# Editing a nanobody against a Moritella DUF6957 family protein

The target, a DUF6957 family protein from Moritella, possibly one domain of it: MITEIKDWYIVDVYKDKLFEERIGKVLWGIVIHDEQGRFKTGDYVCTSRLLKISPEKREAYTRTGSSYLLHGSGERVGIAHDDLAIISMGVSPSELDCIKNGFD

The starting nanobody: QVKLEESGGGLVQAGGSLRLSCAASGRTFSILSMGWFRQTPGKERELVAAISWSGGITHYADSVKGRFTISRDNAKSTVYLQMNSLKPEDTAVYYCAAYLYEEGLRYWGPGTQVTVSS

Modelled complex:
């Protein structure tokens, strides 16, 4: 089952704020289409831990067995593990960066 | 599997306060990030507040900053939303949400009604 997303981020998740140990990766993006019907168009998605991602093939797979098709361009960002709690609730990685840097 | 149950909703006058609670069960609470959402008829659910596993990181929607406070008590497996200086615009069904990173799943409570009269 495939979920298609745009405006996506590859999010490297680090153990803590020292950014010395990456503990996983997730995908964050805006849903275009979801074959399973779990997400509405325009909703965000913050995936479980990525097993495989290939930006050149526009594909990503999660440890839990979900498949994602990546539309358009995306970004790669790093966050501390605690910050994953915020993006998982719908705050985009760019919005989180603005909050942490004081740019409202 | 995570089960969420909200409480503390009700009718309150403008300028008043309410404290919402959300009890979580089914998984160790300390590995859940928690959030509160609200929804008015005809509109999509919107994020009100979120809190990290440790409680060290919080986030608020602009419309509630300075008035609402999210907190958690890991010993009681409960997240709270303290709502002060309530406005009629805060009237909505409030939903508790939890996120479990390793599963990539977001869980919802059934919701509690908050009504703010002028």
């Amino acid at each position: 089952m495939i979920t298609e997303i745009k405006d996506w981020y590859i999010v490297d998740v680090y153990k803590d704020k020292l950014f010395e140990e990456r503990i996983g990766k997730v995908l964050w993006g805006i849903v275009i289409h979801d074959e399973q019907g779990r997400f509405k168009t325009g909703d965000y998605v913050c995936t479980s831990r990525l097993l495989k991602i290939s930006p050149e093939k526009r594909e990503a797979y999660t440890r839990t067995g979900s498949s994602y098709l990546l539309h358009g361009s995306g970004e790669r960002v790093g966050i501390a593990h605690d910050d994953l709690a915020i993006i998982s609730m719908g705050v985009s990685p760019s919005e989180l960066d603005c909050i942490k840097n004081g740019f409202d | 599997q995570v089960k969420l149950e909200e409480s503390g909703g009700g009718l309150v006058q403008a300028g008043g306060s309410l404290r919402l609670s959300c009890a979580a069960s089914g998984r160790t609470f300390s590995i859940l990030s928690m959030g509160w959402f609200r929804q008015t008829p005809g509109k999509e659910r919107e994020l009100v507040a979120a809190i990290s596993w440790s409680g060290g990181i919080t986030h608020y929607a602009d419309s509630v900053k300075g008035r609402f406070t999210i907190s958690r008590d890991n010993a009681k497996s409960t997240v709270y939303l303290q709502m002060n200086s309530l406005k009629p615009e805060d009237t909505a069904v409030y939903y508790c949400a939890a996120y479990l990173y390793e599963e990539g799943l977001r869980y919802w409570g059934p919701g509690t009604q908050v009504t703010v009269s002028s």

The site centered on a target helix running from His81 to Met89, flanked by a strand carrying Asp43, Tyr44 and Cys46 and by loops carrying Thr47, Arg49 and Arg63. Structures and outcomes alike came from computation, not from an assay.

Numbering is sequential along each chain, not by an antibody scheme. Edited residues are always the binder's, and their contact partners the target's. Each trial was compared with the reference, the best design up to then.

## Trial 1

Arginine went in place of Ser52, which lay against target Asp82, and asparagine in place of Gly104, which grazed Cys46 through Ser48. Binding was predicted to be impaired. No reliable pose emerged; either larger side chain may have crowded the interface.

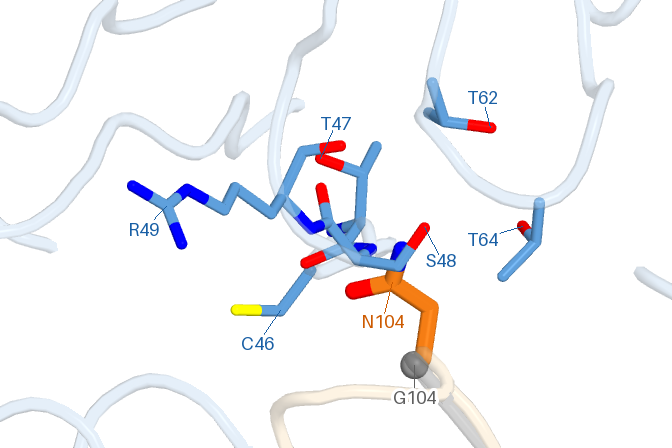
Asparagine in place of Gly104, overlaid on the reference pose near target Cys46, Thr47 and Ser48 (old side chain gray, new orange, target blue). These views use one predicted model apiece and draw its polar contacts as dashes; the description keeps to bonds found in a majority of the models.

## Trial 2

Histidine went in place of Tyr99, which hydrogen-bonded to the target's Thr47 backbone and rested on Ser88, and tyrosine in place of Glu102, which paired with Arg63. The modeled complex was destabilized. Its pose was uncertain, but histidine probably lacked tyrosine's reach, and neutral Tyr102 could form no salt bridge.

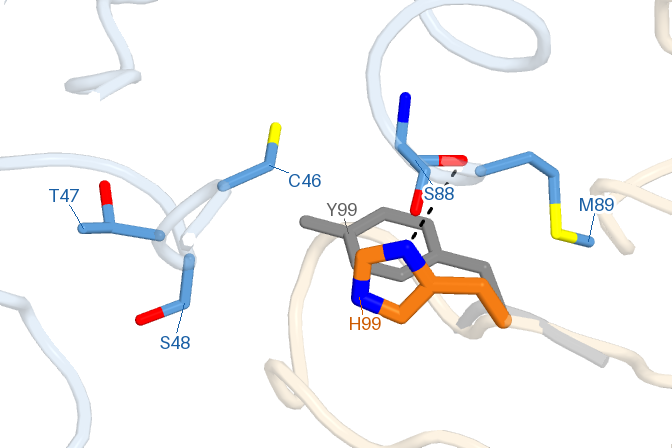
Histidine in place of Tyr99, with target Cys46, Thr47 and Ser88.

## Trial 3

Leucine went in place of Ile51, which brushed target Ala85, and phenylalanine in place of Tyr101, which touched Val26 and Leu84. Computationally, this binder bound far more favorably and became the reference.

Phe101 kept those contacts, added Val13, Ile23, Gly24 and Arg49, and made a backbone-to-backbone hydrogen bond with Arg49, which also paired with binder Glu102. Shedding the hydroxyl plausibly let the ring settle into this largely nonpolar patch. Leu51 stayed marginal, though neither edit was tested alone.

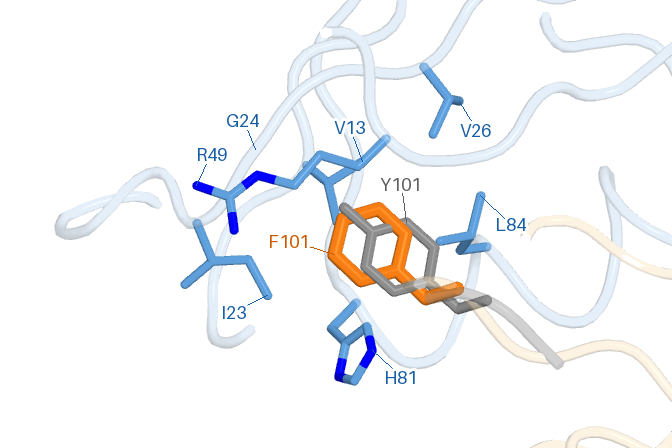
Phenylalanine in place of Tyr101, with target Val13, Ile23, Val26, Arg49 and Leu84.

## Trial 4

Tyrosine went in place of Met34, which grazed target Met89; glutamine in place of Ile57, which lay on Asp82 and Ile86; and glutamate in place of Phe101, in its nonpolar patch. Predicted binding improved, and all three were carried forward.

Glu101 gave up most of the patch but formed a salt bridge with Arg49 and a hydrogen bond to His81, still touching Leu84. Tyr34 and Gln57 kept their predecessors' contacts. Binder Leu32 now packed against Leu84 and Ala85, Ser33 bonded to the Ala85 backbone, and Glu44 no longer sat near the like-charged Asp43. Charge pairing may have compensated for the lost ring, but the credit cannot be divided.

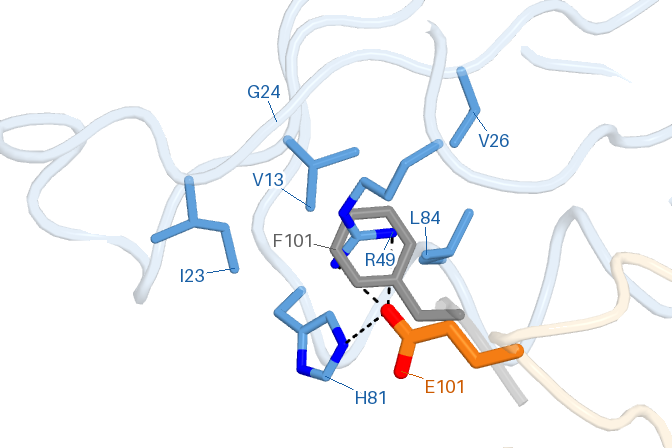
Glutamate in place of Phe101, with target Val26, Arg49, His81 and Leu84.

## Trial 5

Serine went in place of Tyr34, at the fringe of target Met89, and glutamine in place of Arg106, which paired with Asp43 and both bonded to and lay against Tyr44. The modeled complex was greatly destabilized. No dependable pose resulted. Glutamine could not supply the salt bridge, and serine may have left a cavity in the binder.

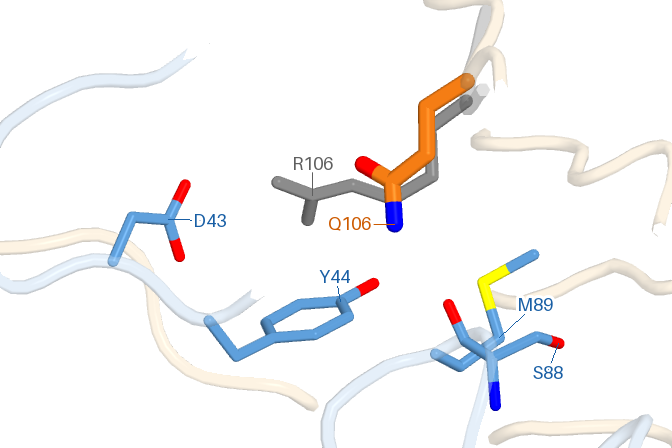
Glutamine in place of Arg106, overlaid on the reference pose beside target Asp43 and Tyr44.

## Trial 6

Tyrosine went in place of Leu32, which sat on target Leu84 and Ala85; isoleucine in place of Gly35, which skimmed Met89; and serine in place of Glu101, partner to Arg49 and His81. Computed binding was far less favorable. The binder could not be placed with confidence; added bulk and the missing charge were both plausible causes.

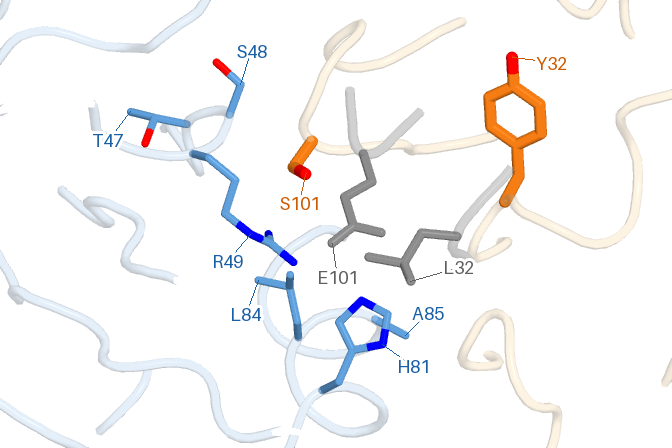
Serine in place of Glu101 and tyrosine in place of Leu32, overlaid on the reference pose with target Arg49, His81 and Leu84.

## Trial 7

Phenylalanine went in place of Leu32, over target Leu84 and Ala85, and serine in place of Gly35, near Met89. Predicted binding was severely impaired. Again the pose was unresolved, this time with Glu101 intact, suggesting little room at position 32, position 35 or both.

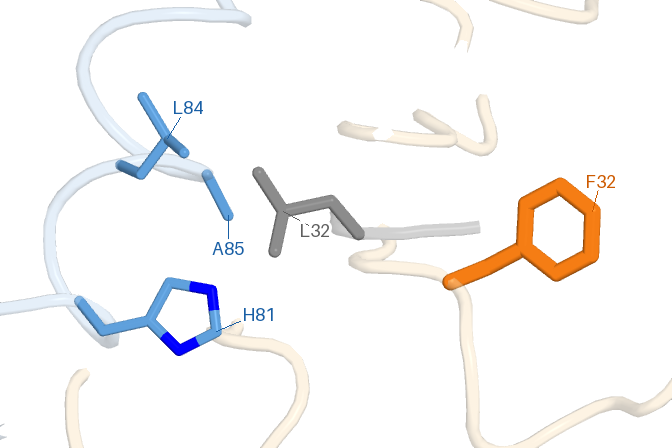
Phenylalanine in place of Leu32, with target His81, Leu84 and Ala85.

## Trial 8

Methionine went in place of the helix-facing Leu32, and asparagine in place of Ser33, which hydrogen-bonded to target Ser88 and the Ala85 backbone. In the model, the complex was strongly destabilized. Met32 found no lasting contact, Asn33 touched Ala85 but made neither bond, and binder Ala97 left Met89. Close approach to the helix probably depended on a small hydroxyl side chain, leucine's shape, or both.

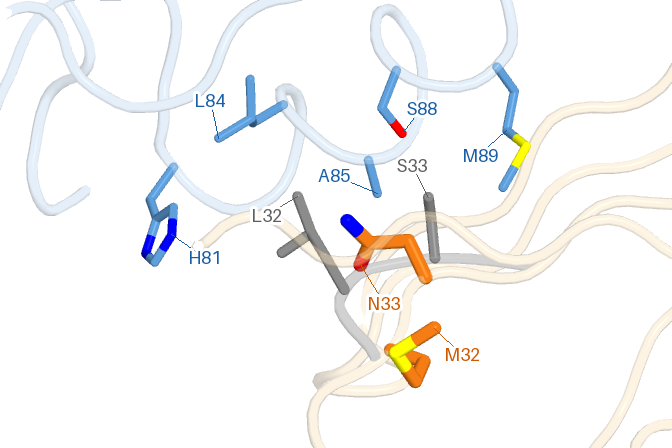
Asparagine in place of Ser33 and methionine in place of Leu32, with target Leu84, Ala85 and Ser88.

## Trial 9

Isoleucine went in place of Leu32, on target Leu84 and Ala85; lysine in place of Gly56, which brushed Asp82; and lysine in place of Arg106, partner to Asp43 and Tyr44. Computationally, the variant bound less favorably. Ile32 held only Leu84, and Lys56 hardly engaged Asp82. Lys106 still bonded to Tyr44 and touched Met89 but lost Asp43, suggesting that arginine's broad guanidinium served both partners better.

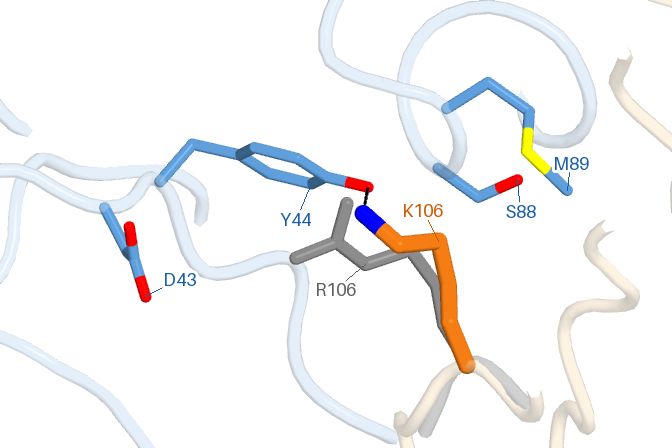
Lysine in place of Arg106, with target Asp43, Tyr44 and Met89.

## Trial 10

Isoleucine went back in place of Leu51, and serine in place of Gly55; neither old residue consistently touched the target. Binding was predicted to improve, and this design became the reference.

Ser55 hydrogen-bonded to target Asp82 while binder Ser54 let go of it, and Gln57 gained bonds to Asp82 and Asp83. Neutral donors suit these carboxylates, and the rearranged CDR2 network was the likely benefit, although Ile51, still out of contact, could have helped indirectly.

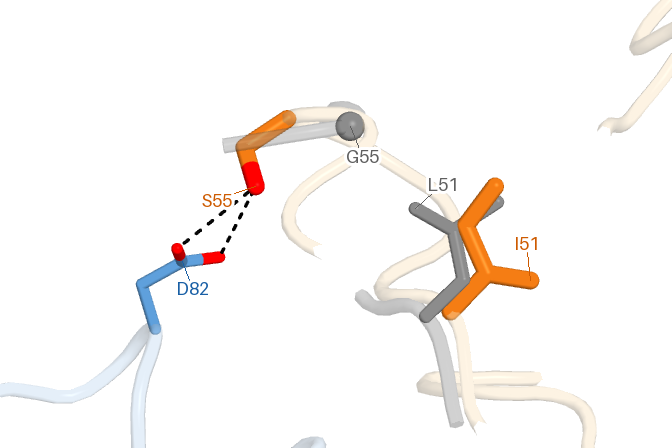
Serine in place of Gly55 and isoleucine in place of Leu51, with target Asp82.

## Trial 11

Glycine went in place of Leu32, on target Leu84 and Ala85, and methionine in place of Ser52, which now bonded to Asp82. The modeled complex was greatly destabilized. Gly32 lost contact, Met52 lay on His81, Leu84 and Ala85, and the pose shifted. New contacts apparently did not repay the lost bonds from binder Ser33 to Ala85 and from positions 52 and 57 to the Asp82 side chain.

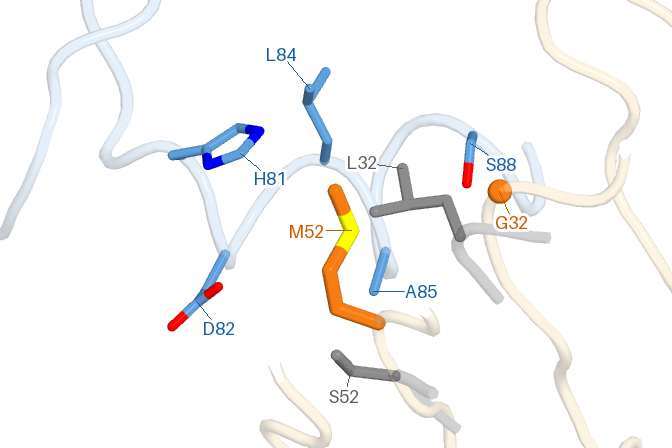
Methionine in place of Ser52 and glycine in place of Leu32, with target Asp82, Leu84 and Ala85.

## Trial 12

Glutamate went in place of Tyr34, which grazed target Met89, and threonine in place of Gly104, which skimmed Cys46 through Ser48. Computed binding was much less favorable. Thr104 gained Phe39 and a bond to the Ser48 backbone, but binder Tyr99 lost its Thr47 bond, Ala97 left Met89, and Gln57 lost its Asp82 bond. Threonine may have displaced CDR3, or Glu34, still peripheral, may have unsettled the binder's core.

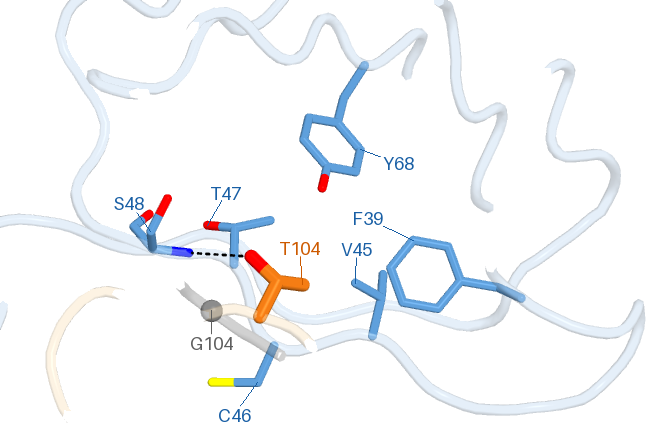
Threonine in place of Gly104, with target Phe39, Thr47 and Ser48.

## Trial 13

Asparagine went in place of Leu32, on target Leu84 and Ala85, and leucine in place of His59, which rested on Ile86 and Val91. Predicted binding was heavily impaired. Asn32 only grazed Ala85, Leu59 traded Val91 for Ile99, and binder Gln57 slipped off Ile86. A polar amide probably covered the helix's nonpolar face poorly, though Leu59 may have shared the blame.

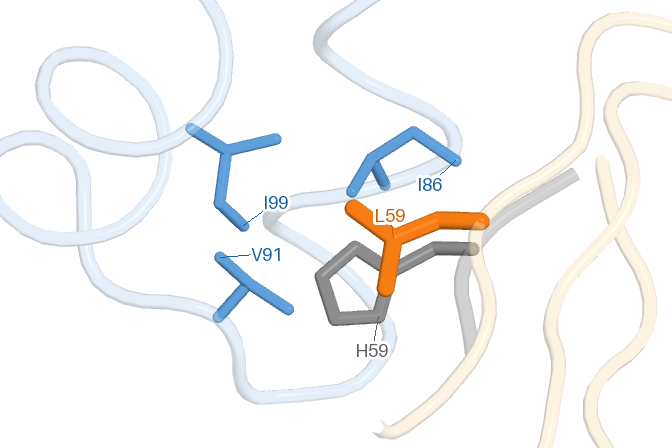
Leucine in place of His59, with target Ile86, Val91 and Ile99.

## Trial 14

Leucine went in place of Tyr99, which bonded to the target backbone at Cys46 and Thr47, and lysine in place of Arg106, partner to Asp43 and Tyr44. When modeled, the complex was strongly destabilized. No credible pose was found. Since a design with Lys106 had held a pose in trial 9, the loss of tyrosine's ring and hydroxyl was the stronger suspect.

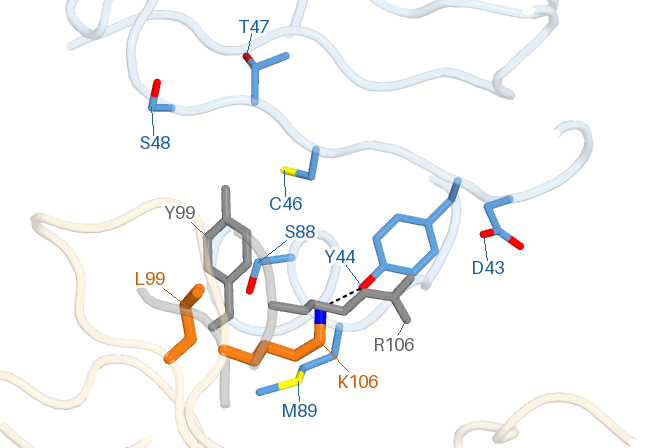
Leucine in place of Tyr99 and lysine in place of Arg106, with target Asp43, Tyr44, Cys46 and Thr47.

## Trial 15

Glycine went in place of Ser55, which bonded to target Asp82, and arginine in place of Gln57, which bonded to Asp82 and Asp83 and touched Ile86. Computationally, the variant bound far less favorably. Its pose was uncertain. Earlier references had tolerated Gly55, so arginine may have fitted poorly despite its complementary charge.

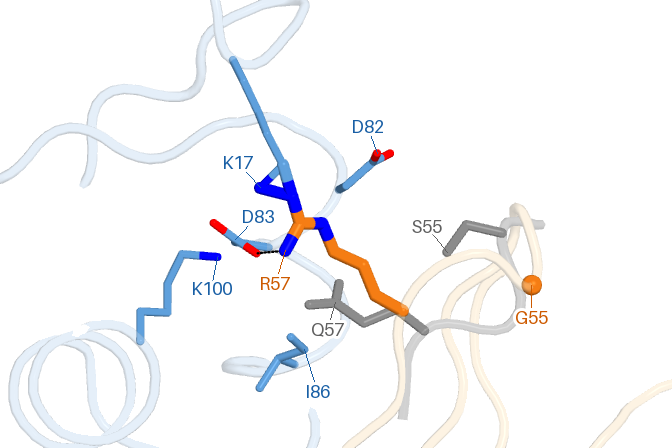
Arginine in place of Gln57 and glycine in place of Ser55, with target Asp82, Asp83 and Ile86.

## Trial 16

Aspartate went in place of Ser33, which bonded to target Ala85 and Ser88; serine in place of Tyr34, which brushed Met89; and isoleucine in place of Ala50, which packed against Met89. Predicted binding was badly impaired. Asp33 kept the Ser88 bond but, lacking a side-chain donor, lost the one to Ala85. Ser34 stayed marginal. Ile50 spread across Ala85, Ile86 and Met89, and its bulk may explain the shifted pose, which pulled binder Leu32 and Leu47 off the helix.

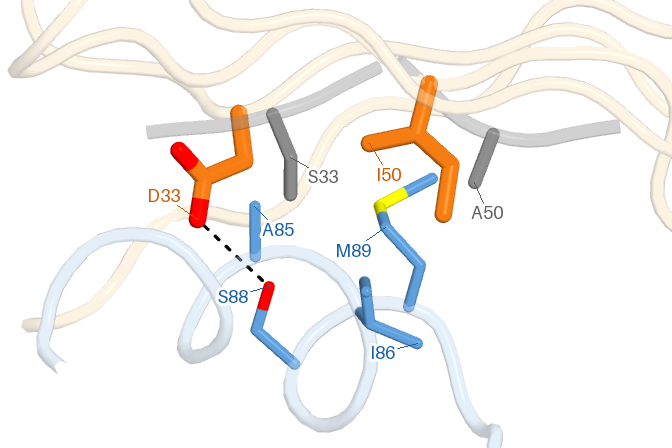
Aspartate in place of Ser33 and isoleucine in place of Ala50, with target Ala85, Ser88 and Met89.

## Trial 17

Phenylalanine went in place of Tyr34, near target Met89; proline in place of Ala97, which touched Met89; and proline in place of Tyr99, which bonded to Cys46 and Thr47. The modeled complex was greatly destabilized. It had no trustworthy pose; two prolines probably distorted the base of CDR3, besides removing Tyr99's hydroxyl.

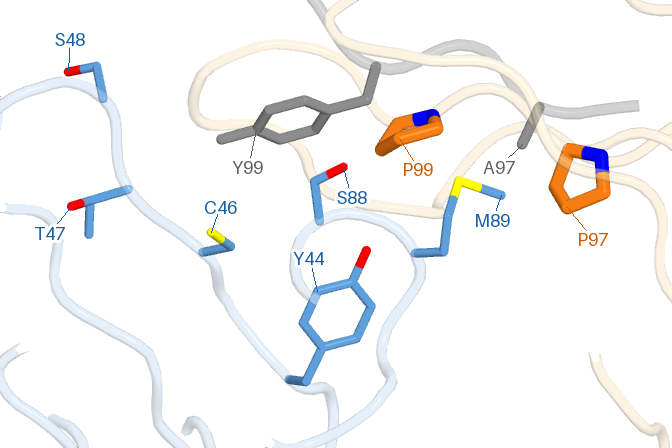
Prolines in place of Tyr99 and Ala97, with target Cys46, Thr47 and Met89.

## The best design and what the target wants

The best design came from trial 10: QVKLEESGGGLVQAGGSLRLSCAASGRTFSILSYGWFRQTPGKERELVAAISWSSGQTHYADSVKGRFTISRDNAKSTVYLQMNSLKPEDTAVYYCAAYLEEEGLRYWGPGTQVTVSS

It differed from the start at Tyr34, Ser55, Gln57 and Glu101, and was predicted to bind far better, with a confidently modeled interface.

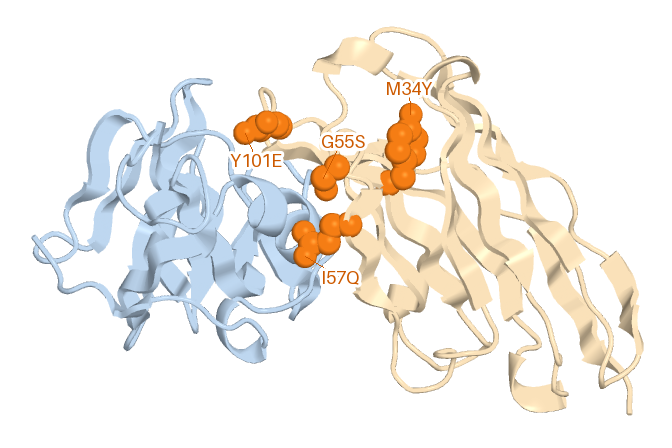
The final complex, target pale blue and binder pale orange, with side chains changed from the start as orange spheres.

The predictions favored a close fit around the target helix: binder Leu32 on Leu84 and Ala85, Ser33 bonding to Ala85 and Ser88, His59 on Ile86 and Val91, and Phe37, Leu47, Ala50 and Ala97 around Met89. Target Asp82 and Asp83 were best met by neutral donors, the binder's Ser52, Ser55 and Gln57.

In CDR3, they favored Tyr99 against the target's Cys46 and Thr47 backbone, with matched charges nearby: Glu101 for Arg49, Glu102 for Arg63, and Arg106 for Asp43 and Tyr44. Phenylalanine offered a nonpolar alternative at 101.

Because edits always came in groups, individual blame remained an inference. Still, the predictions argued against replacing binder Leu32, Ser33, Tyr99 or Arg106, against enlarging Gly35, Ala50, Ser52 or Gly104, and against adding contacts at the cost of the existing hydrogen bonds.